Designing a nanobody against Geomicrobium RNA 2',3'-cyclic phosphodiesterase

How does a binder grip a surface that water already solvates well? This site on the RNA 2',3'-cyclic phosphodiesterase from Geomicrobium combines helices bearing glutamates, leucines and an arginine with neighboring loops of mostly small residues. Any charged or polar group that a binder covers gives up water and needs a partner in return.

Target sequence: MATHYFFGIHVPKETRAMILANRELQTAILPFKKQTHPSDYHITLKFFGQLSDELRNELIQSASELANKLKPFMINVEGIETFGLRNAPRVLYVETKLNQSLAQLQTMIEDEAKRLGIAKETRPYTPHITVARRFNGQAFTLPKTQINDRLHVVDFRLYEVRPNFIPRYHTVSQFTLKG

Starting nanobody (VHH) sequence: EVQLLESGGGLVQAGDSLRLSCAASGRTDSILRMGWFRQAPGKEREFVAAIRWIARFTYYADSVKGRFTISRDNAKNTVYLQMNSLKPEDTAIYYCAANTKVDQGKVYPESSYNYWGQGTQVTVSS

Backbone model:
């Protein structure tokens, strides 16, 4: 069983609490087969899958240097959306708005990974917080409730995926933005 | 579709220095990592050194650390192995190797390299 890794942004407890307190959203996740555990809420920056020890260590070193070039920034957490079919979505998520700072962070990560021989993602980057996946109901109506919050991005992390654990995503390394 | 050509081998005395070159041609834009392996008579081929092509991270076998330096020319598709303080046990055929496959990331196994040169002989006399 091979270990998977990704870079991501930790969702702080304030944003987690806001998600958990939204009753319409908590009802909307019930017909999905898999609800994201609140300790696992995150915003993915780049998924790697398997990494050799050498490549993982190189990514950690490069990420530390990258973090020294960027200042902490705010992102807006607003909206509830889906991926997949309108009536039978694959993923239910809380929207996080792409701004210049988040786009810069994500692009710099893609560029550094490319320098290390890791293919760039070709699809547009859509930052989000997954709350549920694998819909198992017959029909779905998107919640109309409002989410409007700000998330202070002060670091990003290398996560290791541990499929049979809670939390599922374990922080291997944390990169504080110091720019 | 990558070709590798080693040069710079020869006969030297213990304590001497020698610089090997490996010129890459063909689809060189696909190269992700280059390295050197060596094979002494009657022994298995062993890892010597490697460099990530763009990011320039370097790796060395314990037996050559501090004596050998791998580097790459910015203007040429060429990697070098500077071998200082040579010993008789460094005598071997030295092979240049390249990896063009995205999914590996492993540095040390020869199975992580998919293109190979013909080799150049280095002989270190006592």
């Amino acid at each position: 069983m091979a270990t998977h890794y990704f870079f991501g942004i930790h969702v702080p407890k304030e944003t987690r609490a806001m998600i958990l307190a939204n009753r319409e959203l908590q009802t909307a996740i019930l017909p999905f087969k898999k609800q994201t555990h609140p300790s696992d809420y995150h915003i993915t920056l780049k998924f790697f899958g398997q990494l050799s020890d050498e490549l993982r260590n190189e990514l950690i070193q490069s990420a530390s240097e990258l973090a020294n070039k960027l200042k902490p920034f705010m992102i807006n957490v607003e909206g509830i959306e889906t991926f997949g079919l309108r009536n039978a979505p694959r993923v239910l998520y809380v929207e996080t708005k792409l701004n210049q700072s988040l786009a810069q962070l994500q692009t710099m990560i893609e560029d550094e990974a490319k320098r290390l021989g890791i293919a760039k993602e070709t699809r547009p980057y859509t930052p989000h917080i997954t709350v549920a996946r694998r819909f198992n109901g017959q029909a779905f109506t998107l919640p109309k409730t409002q989410i409007n919050d700000r998330l202070h991005v002060v670091d990003f992390r290398l996560y290791e995926v541990r499929p049979n654990f809670i939390p599922r995503y374990h922080t291997v390394s944390q990169f504080t933005l110091k720019g | 579709e990558v070709q590798l050509l080693e040069s710079g081998g020869g006969l030297v005395q213990a304590g001497d220095s020698l610089r090997l070159s490996c010129a890459a041609s063909g689809r060189t834009d696909s190269i992700l990592r280059m390295g050197w392996f060596r094979q002494a008579p009657g022994k298995e081929r062993e890892f010597v050194a490697a460099i990530r092509w763009i990011a320039r991270f370097t790796y060395y076998a314990d037996s050559v650390k501090g004596r050998f330096t791998i580097s790459r020319d910015n203007a040429k598709n060429t990697v070098y192995l500077q071998m200082n303080s040579l010993k008789p046990e460094d005598t071997a055929i030295y092979y240049c190797a390249a990896n063009t496959k995205v999914d590996q990331g492993k540095v040390y196994p020869e199975s992580s390299y998919n293109y190979w040169g013909q080799g150049t002989q280095v002989t270190v006399s006592s």

All structures and binding changes described here are computed predictions, not laboratory observations. Residues are numbered sequentially along each chain, not by an antibody scheme. Each variant is built on, and compared with, the baseline, meaning the best design so far.

1. Binder F57, in CDR2, rests against target E58, Q61 and L116. Is the F57L variant worth pursuing for binding? Result: No, it is predicted to bind worse, and the baseline stays. No reliable bound structure emerges. Leucine is still hydrophobic, so the loss suggests that the size or flat face of the ring matters.

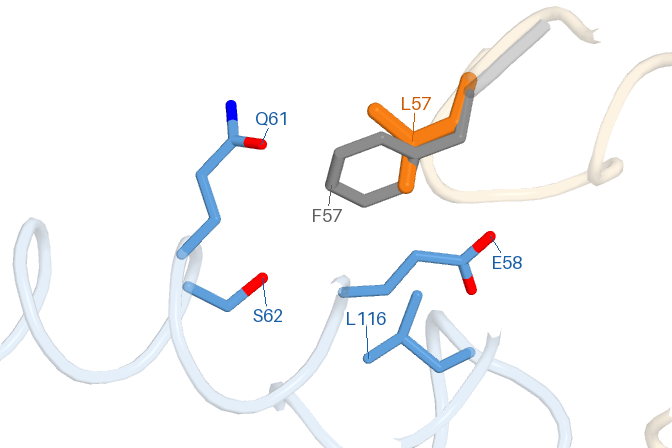
F57L is laid onto the baseline pose near target E58, Q61 and L116, with the old side chain gray, the new one orange and target residues blue. In every panel, a dashed line is a polar contact in that particular model; some don't hold up in repeat predictions, and the text doesn't count them.

2. Binder L32, in CDR1, lies against target G117, while D103, in CDR3, has no steady partner. Are L32N and D103N likely to make the binder stickier? Result: Yes, it is predicted to be stickier, and both replacements enter the baseline. N32 still meets G117, and N103 forms a backbone-to-backbone hydrogen bond with target G117 and also bonds to the backbone of target A119. Binder R52 shifts its packing from target E58 to L116. A neutral amide may suit this loop better than a carboxylate, though neither replacement is tested alone.

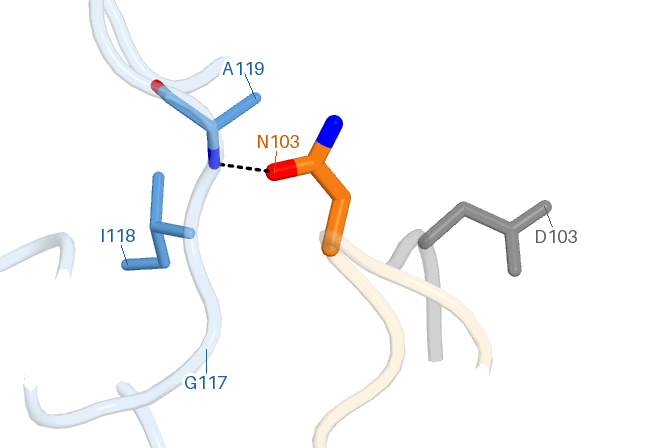
D103N is shown with target G117, I118 and A119.

3. Binder G105, in CDR3, hydrogen-bonds through its backbone to target S52. What happens to binding when the binder carries G105Y? Result: Predicted binding deteriorates sharply, and G105 stays. The variant cannot be placed with confidence. A bulky ring may not fit here, or the loop may need a conformation that glycine adopts most easily.

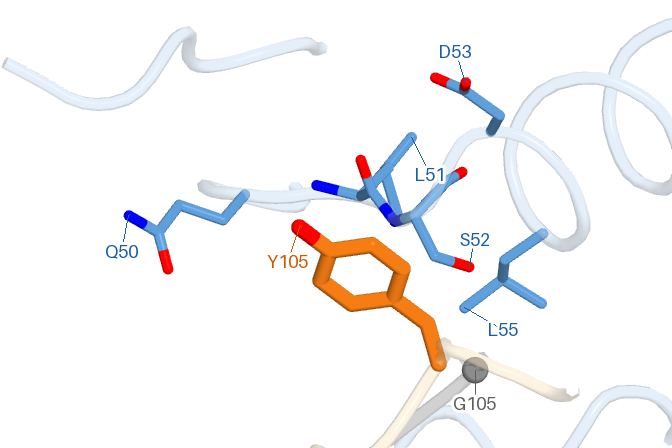
G105Y is laid onto the baseline pose near target S52, D53 and L55.

4. Binder N32 touches target G117, and Y59, in CDR2, leans on target E54 while hydrogen-bonding to E58. Do N32R and Y59K hurt binding? Result: Yes, they are predicted to hurt it badly, and neither is kept. The new contacts are uncertain. Added positive charge apparently does not ensure a fit to this acidic site, but either replacement could be responsible.

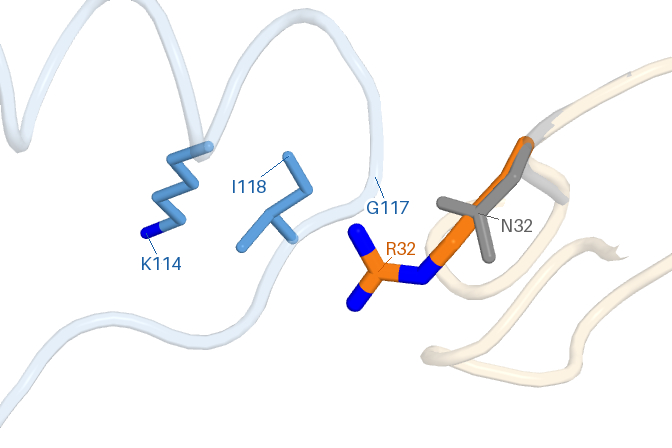
N32R is overlaid on the baseline pose beside target K114, G117 and I118.

5. Binder F57 covers target E58, Q61 and L116, and Y108, in CDR3, sits against target E54. Is the variant with F57Y and Y108E a stronger binder than the baseline? Result: No, it is computed to be much weaker and is set aside. It has no dependable pose. E108 may repel target E54, and the added hydroxyl on Y57 may be hard to accommodate.

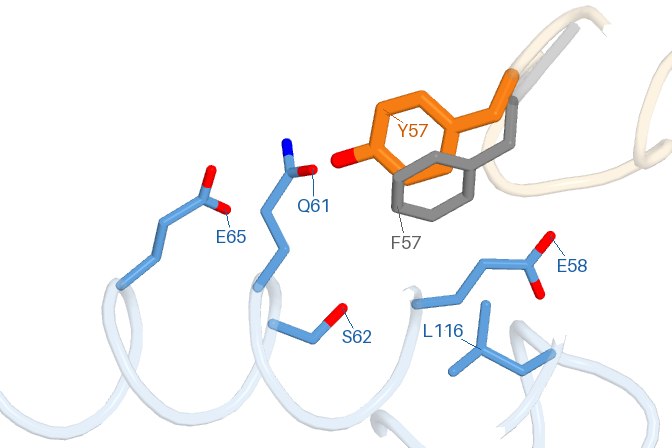
F57Y is laid onto the baseline pose near target E58, Q61, E65 and L116.

6. The baseline still has F57 against target E58, Q61 and L116, and Y108 against target E54. Is a variant with F57M and Y108K worth pursuing? Result: No, it is predicted to bind far worse, so both rings stay. Its binding geometry is unresolved. Lysine could in principle pair with E54, but trading rigid rings for flexible chains plausibly sacrifices packing at one position or both.

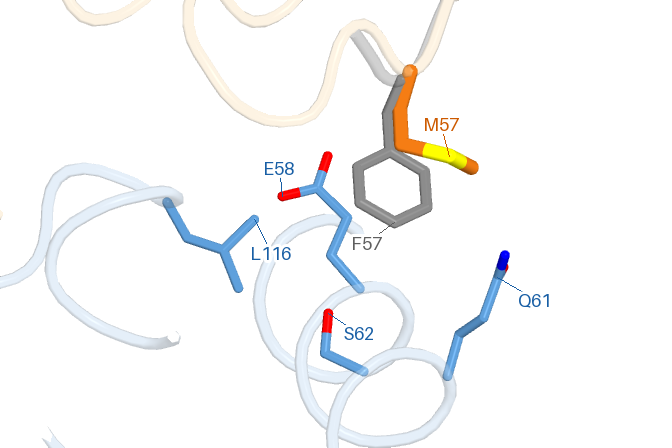
F57M is overlaid on the baseline pose beside target E58, Q61 and L116.

7. Binder A55, in CDR2, only grazes target R115 and L116, while F57 meets target E58, Q61 and L116. Are A55K and F57H likely to make the binder stickier? Result: No, it is expected to be far less sticky, and the baseline holds. No trustworthy complex emerges. Lysine may be unwelcome beside the positive R115, and the smaller, polar histidine may be a poor partner for L116.

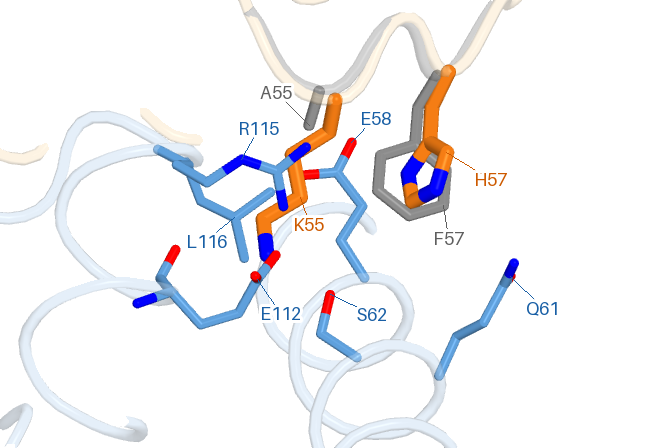
F57H and A55K are laid onto the baseline pose near target E58, Q61, R115 and L116.

8. Binder Y59 lies against target E54 and hydrogen-bonds to E58. What happens to binding with Y59I? Result: Modelled binding deteriorates greatly, and Y59 stays. Although the pose is uncertain, this lone replacement ties the loss to position 59. Isoleucine has neither a flat ring to lay against E54 nor a hydroxyl to offer E58, and either absence could matter.

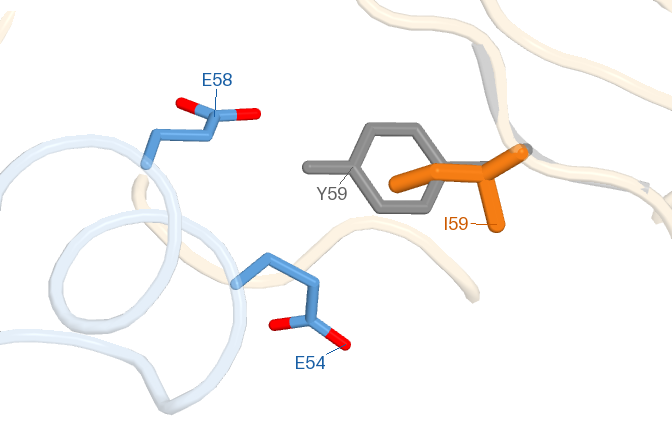
Y59I is overlaid on the baseline pose beside target E54 and E58.

9. Binder I54, in CDR2, contacts target R115, and binder Y108 contacts target E54. Do I54V and Y108F hurt binding? Result: No, they are predicted to help, and both join the baseline. V54 and F108 keep the same partners, so the contacts do not explain the gain. They do suggest that the ring at position 108 can do its job without a hydroxyl.

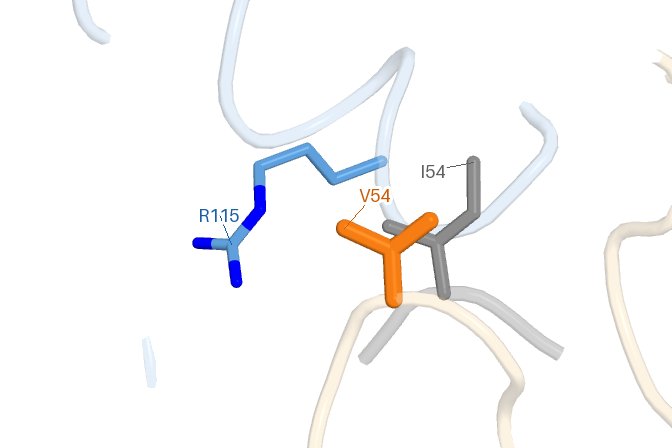
I54V is shown with target R115.

10. Binder R52, in CDR2, forms a salt bridge with target E58, rests on target L116 and hydrogen-bonds to its backbone. Binder Y59 engages target E54 and E58. Is the variant with R52Y and Y59L stronger than the baseline? Result: No, it is predicted to be far weaker and is dropped. It cannot be reliably positioned. Together the replacements remove the charge and the hydroxyl that serve E58, which may leave that carboxylate poorly paired.

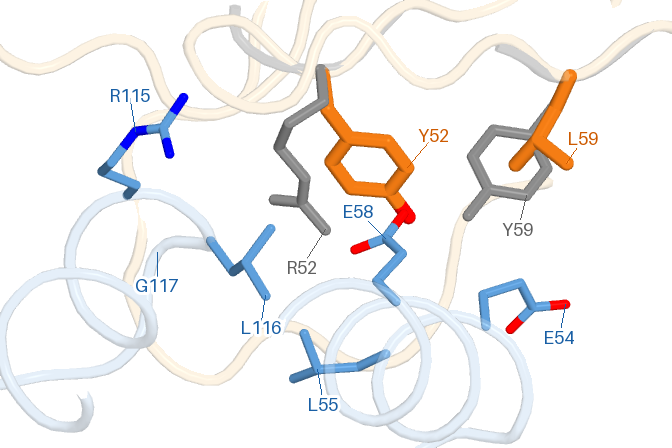
R52Y and Y59L are laid onto the baseline pose near target E54, E58 and L116.

11. Binder Y59 still touches target E54 and bonds to E58. Is Y59L alone worth pursuing? Result: No, predicted binding is far worse, and the baseline is unchanged. Again there is no dependable pose. Like isoleucine, leucine suggests that hydrophobic bulk cannot stand in for this tyrosine. Because Y59L is so damaging alone, variant 10 says little about R52Y.

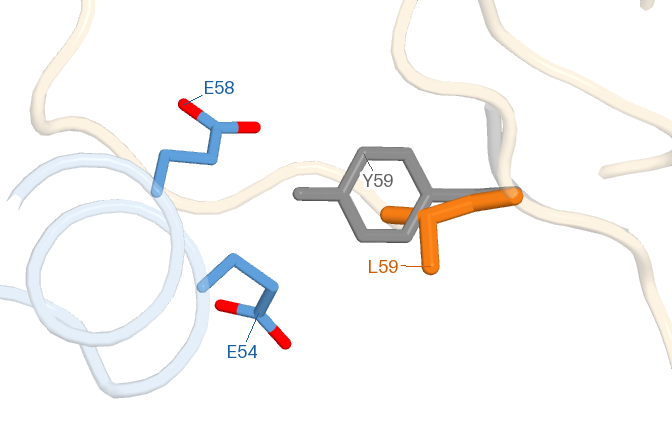
Y59L is overlaid on the baseline pose beside target E54 and E58.

12. Binder N32 lies against target G117, and N103 bonds to the backbone of target G117 and A119. Are N32S and N103I likely to make the binder stickier? Result: No, it is computed to be much less sticky, and both asparagines stay. The bound arrangement is unclear. Isoleucine's side chain cannot hydrogen-bond and its branching may disturb the backbone pairing, while serine may be too short to reach G117.

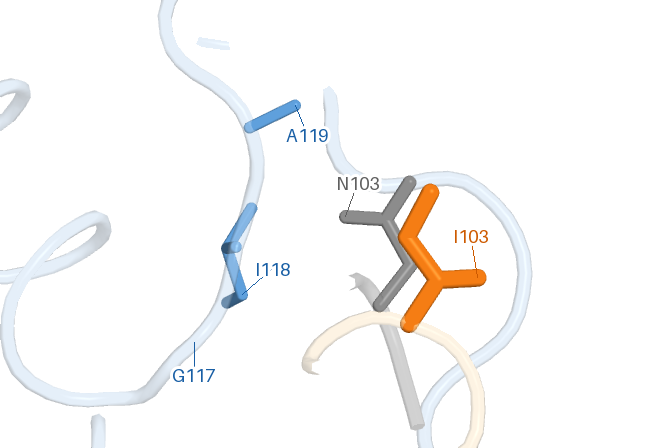
N103I is laid onto the baseline pose near target G117, I118 and A119.

13. Binder G105 makes its backbone hydrogen bond to target S52, and its neighbor K106 just brushes target S52 and E54. What happens to binding with G105P and K106R? Result: It is expected to deteriorate severely, and neither replacement is kept. The new contacts cannot be assigned. Proline lacks a backbone NH and restricts the loop's shape, so a need for glycine would fit both this result and G105Y, though K106R may contribute.

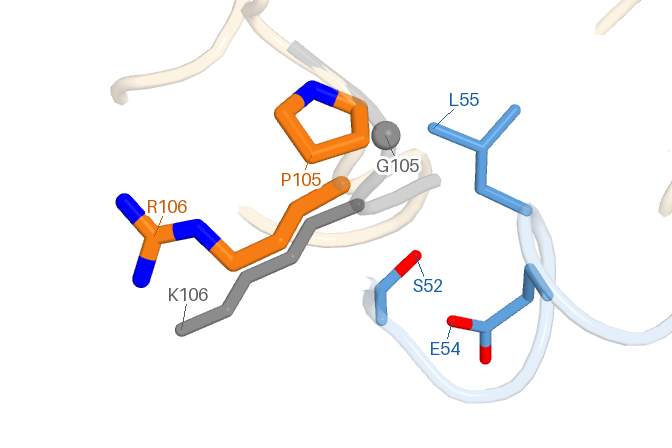
G105P and K106R are shown with target S52, E54 and L55.

14. Binder V54 rests against target R115. Does V54R hurt binding? Result: No, it is predicted to help, and R54 enters the baseline. The arginine makes only glancing contact with R115, so direct contacts do not account for the gain. Hydrophobic packing here appears dispensable, and a longer-range attraction to the acidic site is one possible benefit.

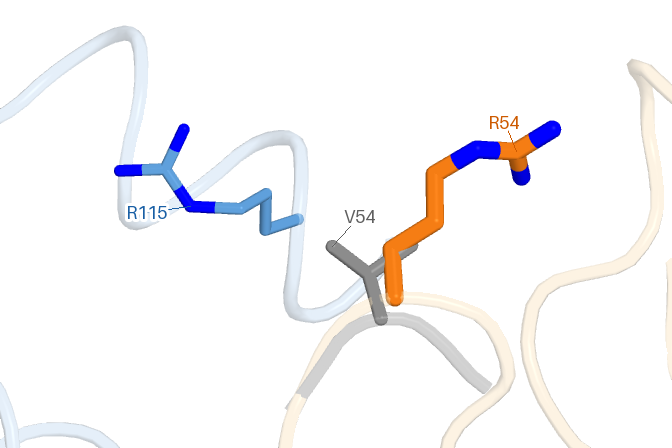
V54R is shown with target R115.

15. Binder R52 lies against target E58 and L116, forming a salt bridge with the first and a hydrogen bond to the backbone of the second. Binder Y59 contacts target E54 and E58. Is the variant with R52H and Y59R stronger than the baseline? Result: No, it is predicted to be much weaker and is not kept. No convincing pose emerges. Histidine is shorter than arginine and mostly neutral, and an arginine at position 59 apparently cannot rebuild the arrangement around E58.

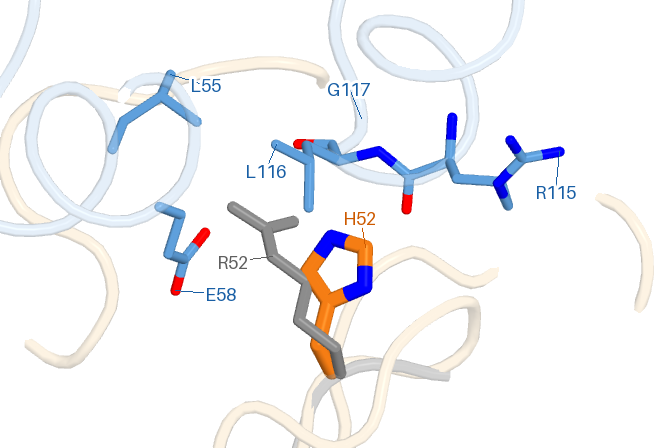
R52H is laid onto the baseline pose near target L55, E58 and L116.

16. Binder F57 meets target E58, Q61 and L116, while Y59 meets target E54 and E58. Is a variant with F57E and Y59A worth pursuing? Result: No, modelled binding is far worse, and the baseline stands. The variant's placement is uncertain. It probably suffers from losing both rings, and perhaps from bringing a negative charge close to E58.

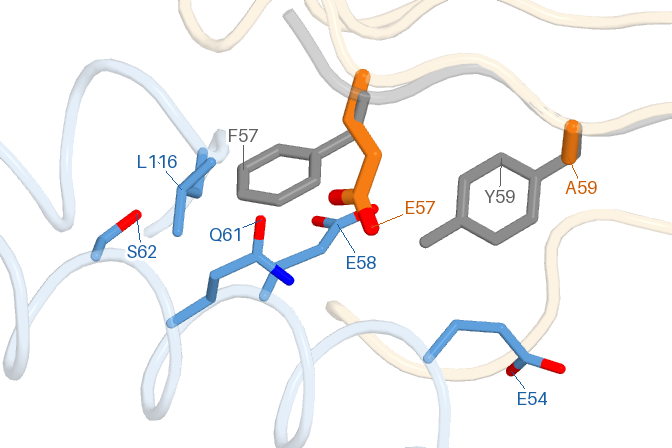
F57E and Y59A are overlaid on the baseline pose beside target E54, E58, Q61 and L116.

The best design overall is variant 14, which is predicted to bind far better than the starting nanobody. It carries L32N, I54R (by way of valine), D103N and Y108F.

Final sequence: EVQLLESGGGLVQAGDSLRLSCAASGRTDSINRMGWFRQAPGKEREFVAAIRWRARFTYYADSVKGRFTISRDNAKNTVYLQMNSLKPEDTAIYYCAANTKVNQGKVFPESSYNYWGQGTQVTVSS

Its interface is modelled with confidence. Alongside the baseline contacts already described, binder R33 and R56 form salt bridges with target E58 and E65 respectively, binder V102 rests on target A119, and binder V107 rests on target E54.

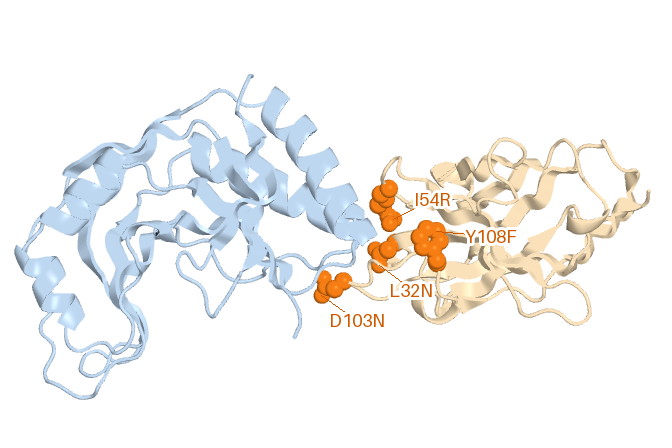
The whole final complex is shown with the target pale blue, the binder pale orange and the side chains that differ from the start as orange spheres.

What does this target want from a binder? On the helical surface, the predictions favor aromatic rings against the glutamates, with polar partners for the carboxylates. That means binder F57 against target E58, Q61 and L116, binder Y59 spanning target E54 and E58, and binder F108 and V107 against target E54. Arginines at binder positions 33, 52 and 56 supply the salt bridges, although none is tested alone.

At the target's loops, the predictions favor glycine at binder position 105 and asparagines at 32 and 103, the latter two supported only as a pair. Binder position 54 appears more forgiving, with arginine preferred to valine.

The clearest things to avoid, on these predictions, are leucine at binder position 57, aliphatic side chains at 59 and a bulky residue at 105. Every variant that gives up F57, Y59 or G105 is predicted to bind worse, even when it adds positive charge opposite this acidic site.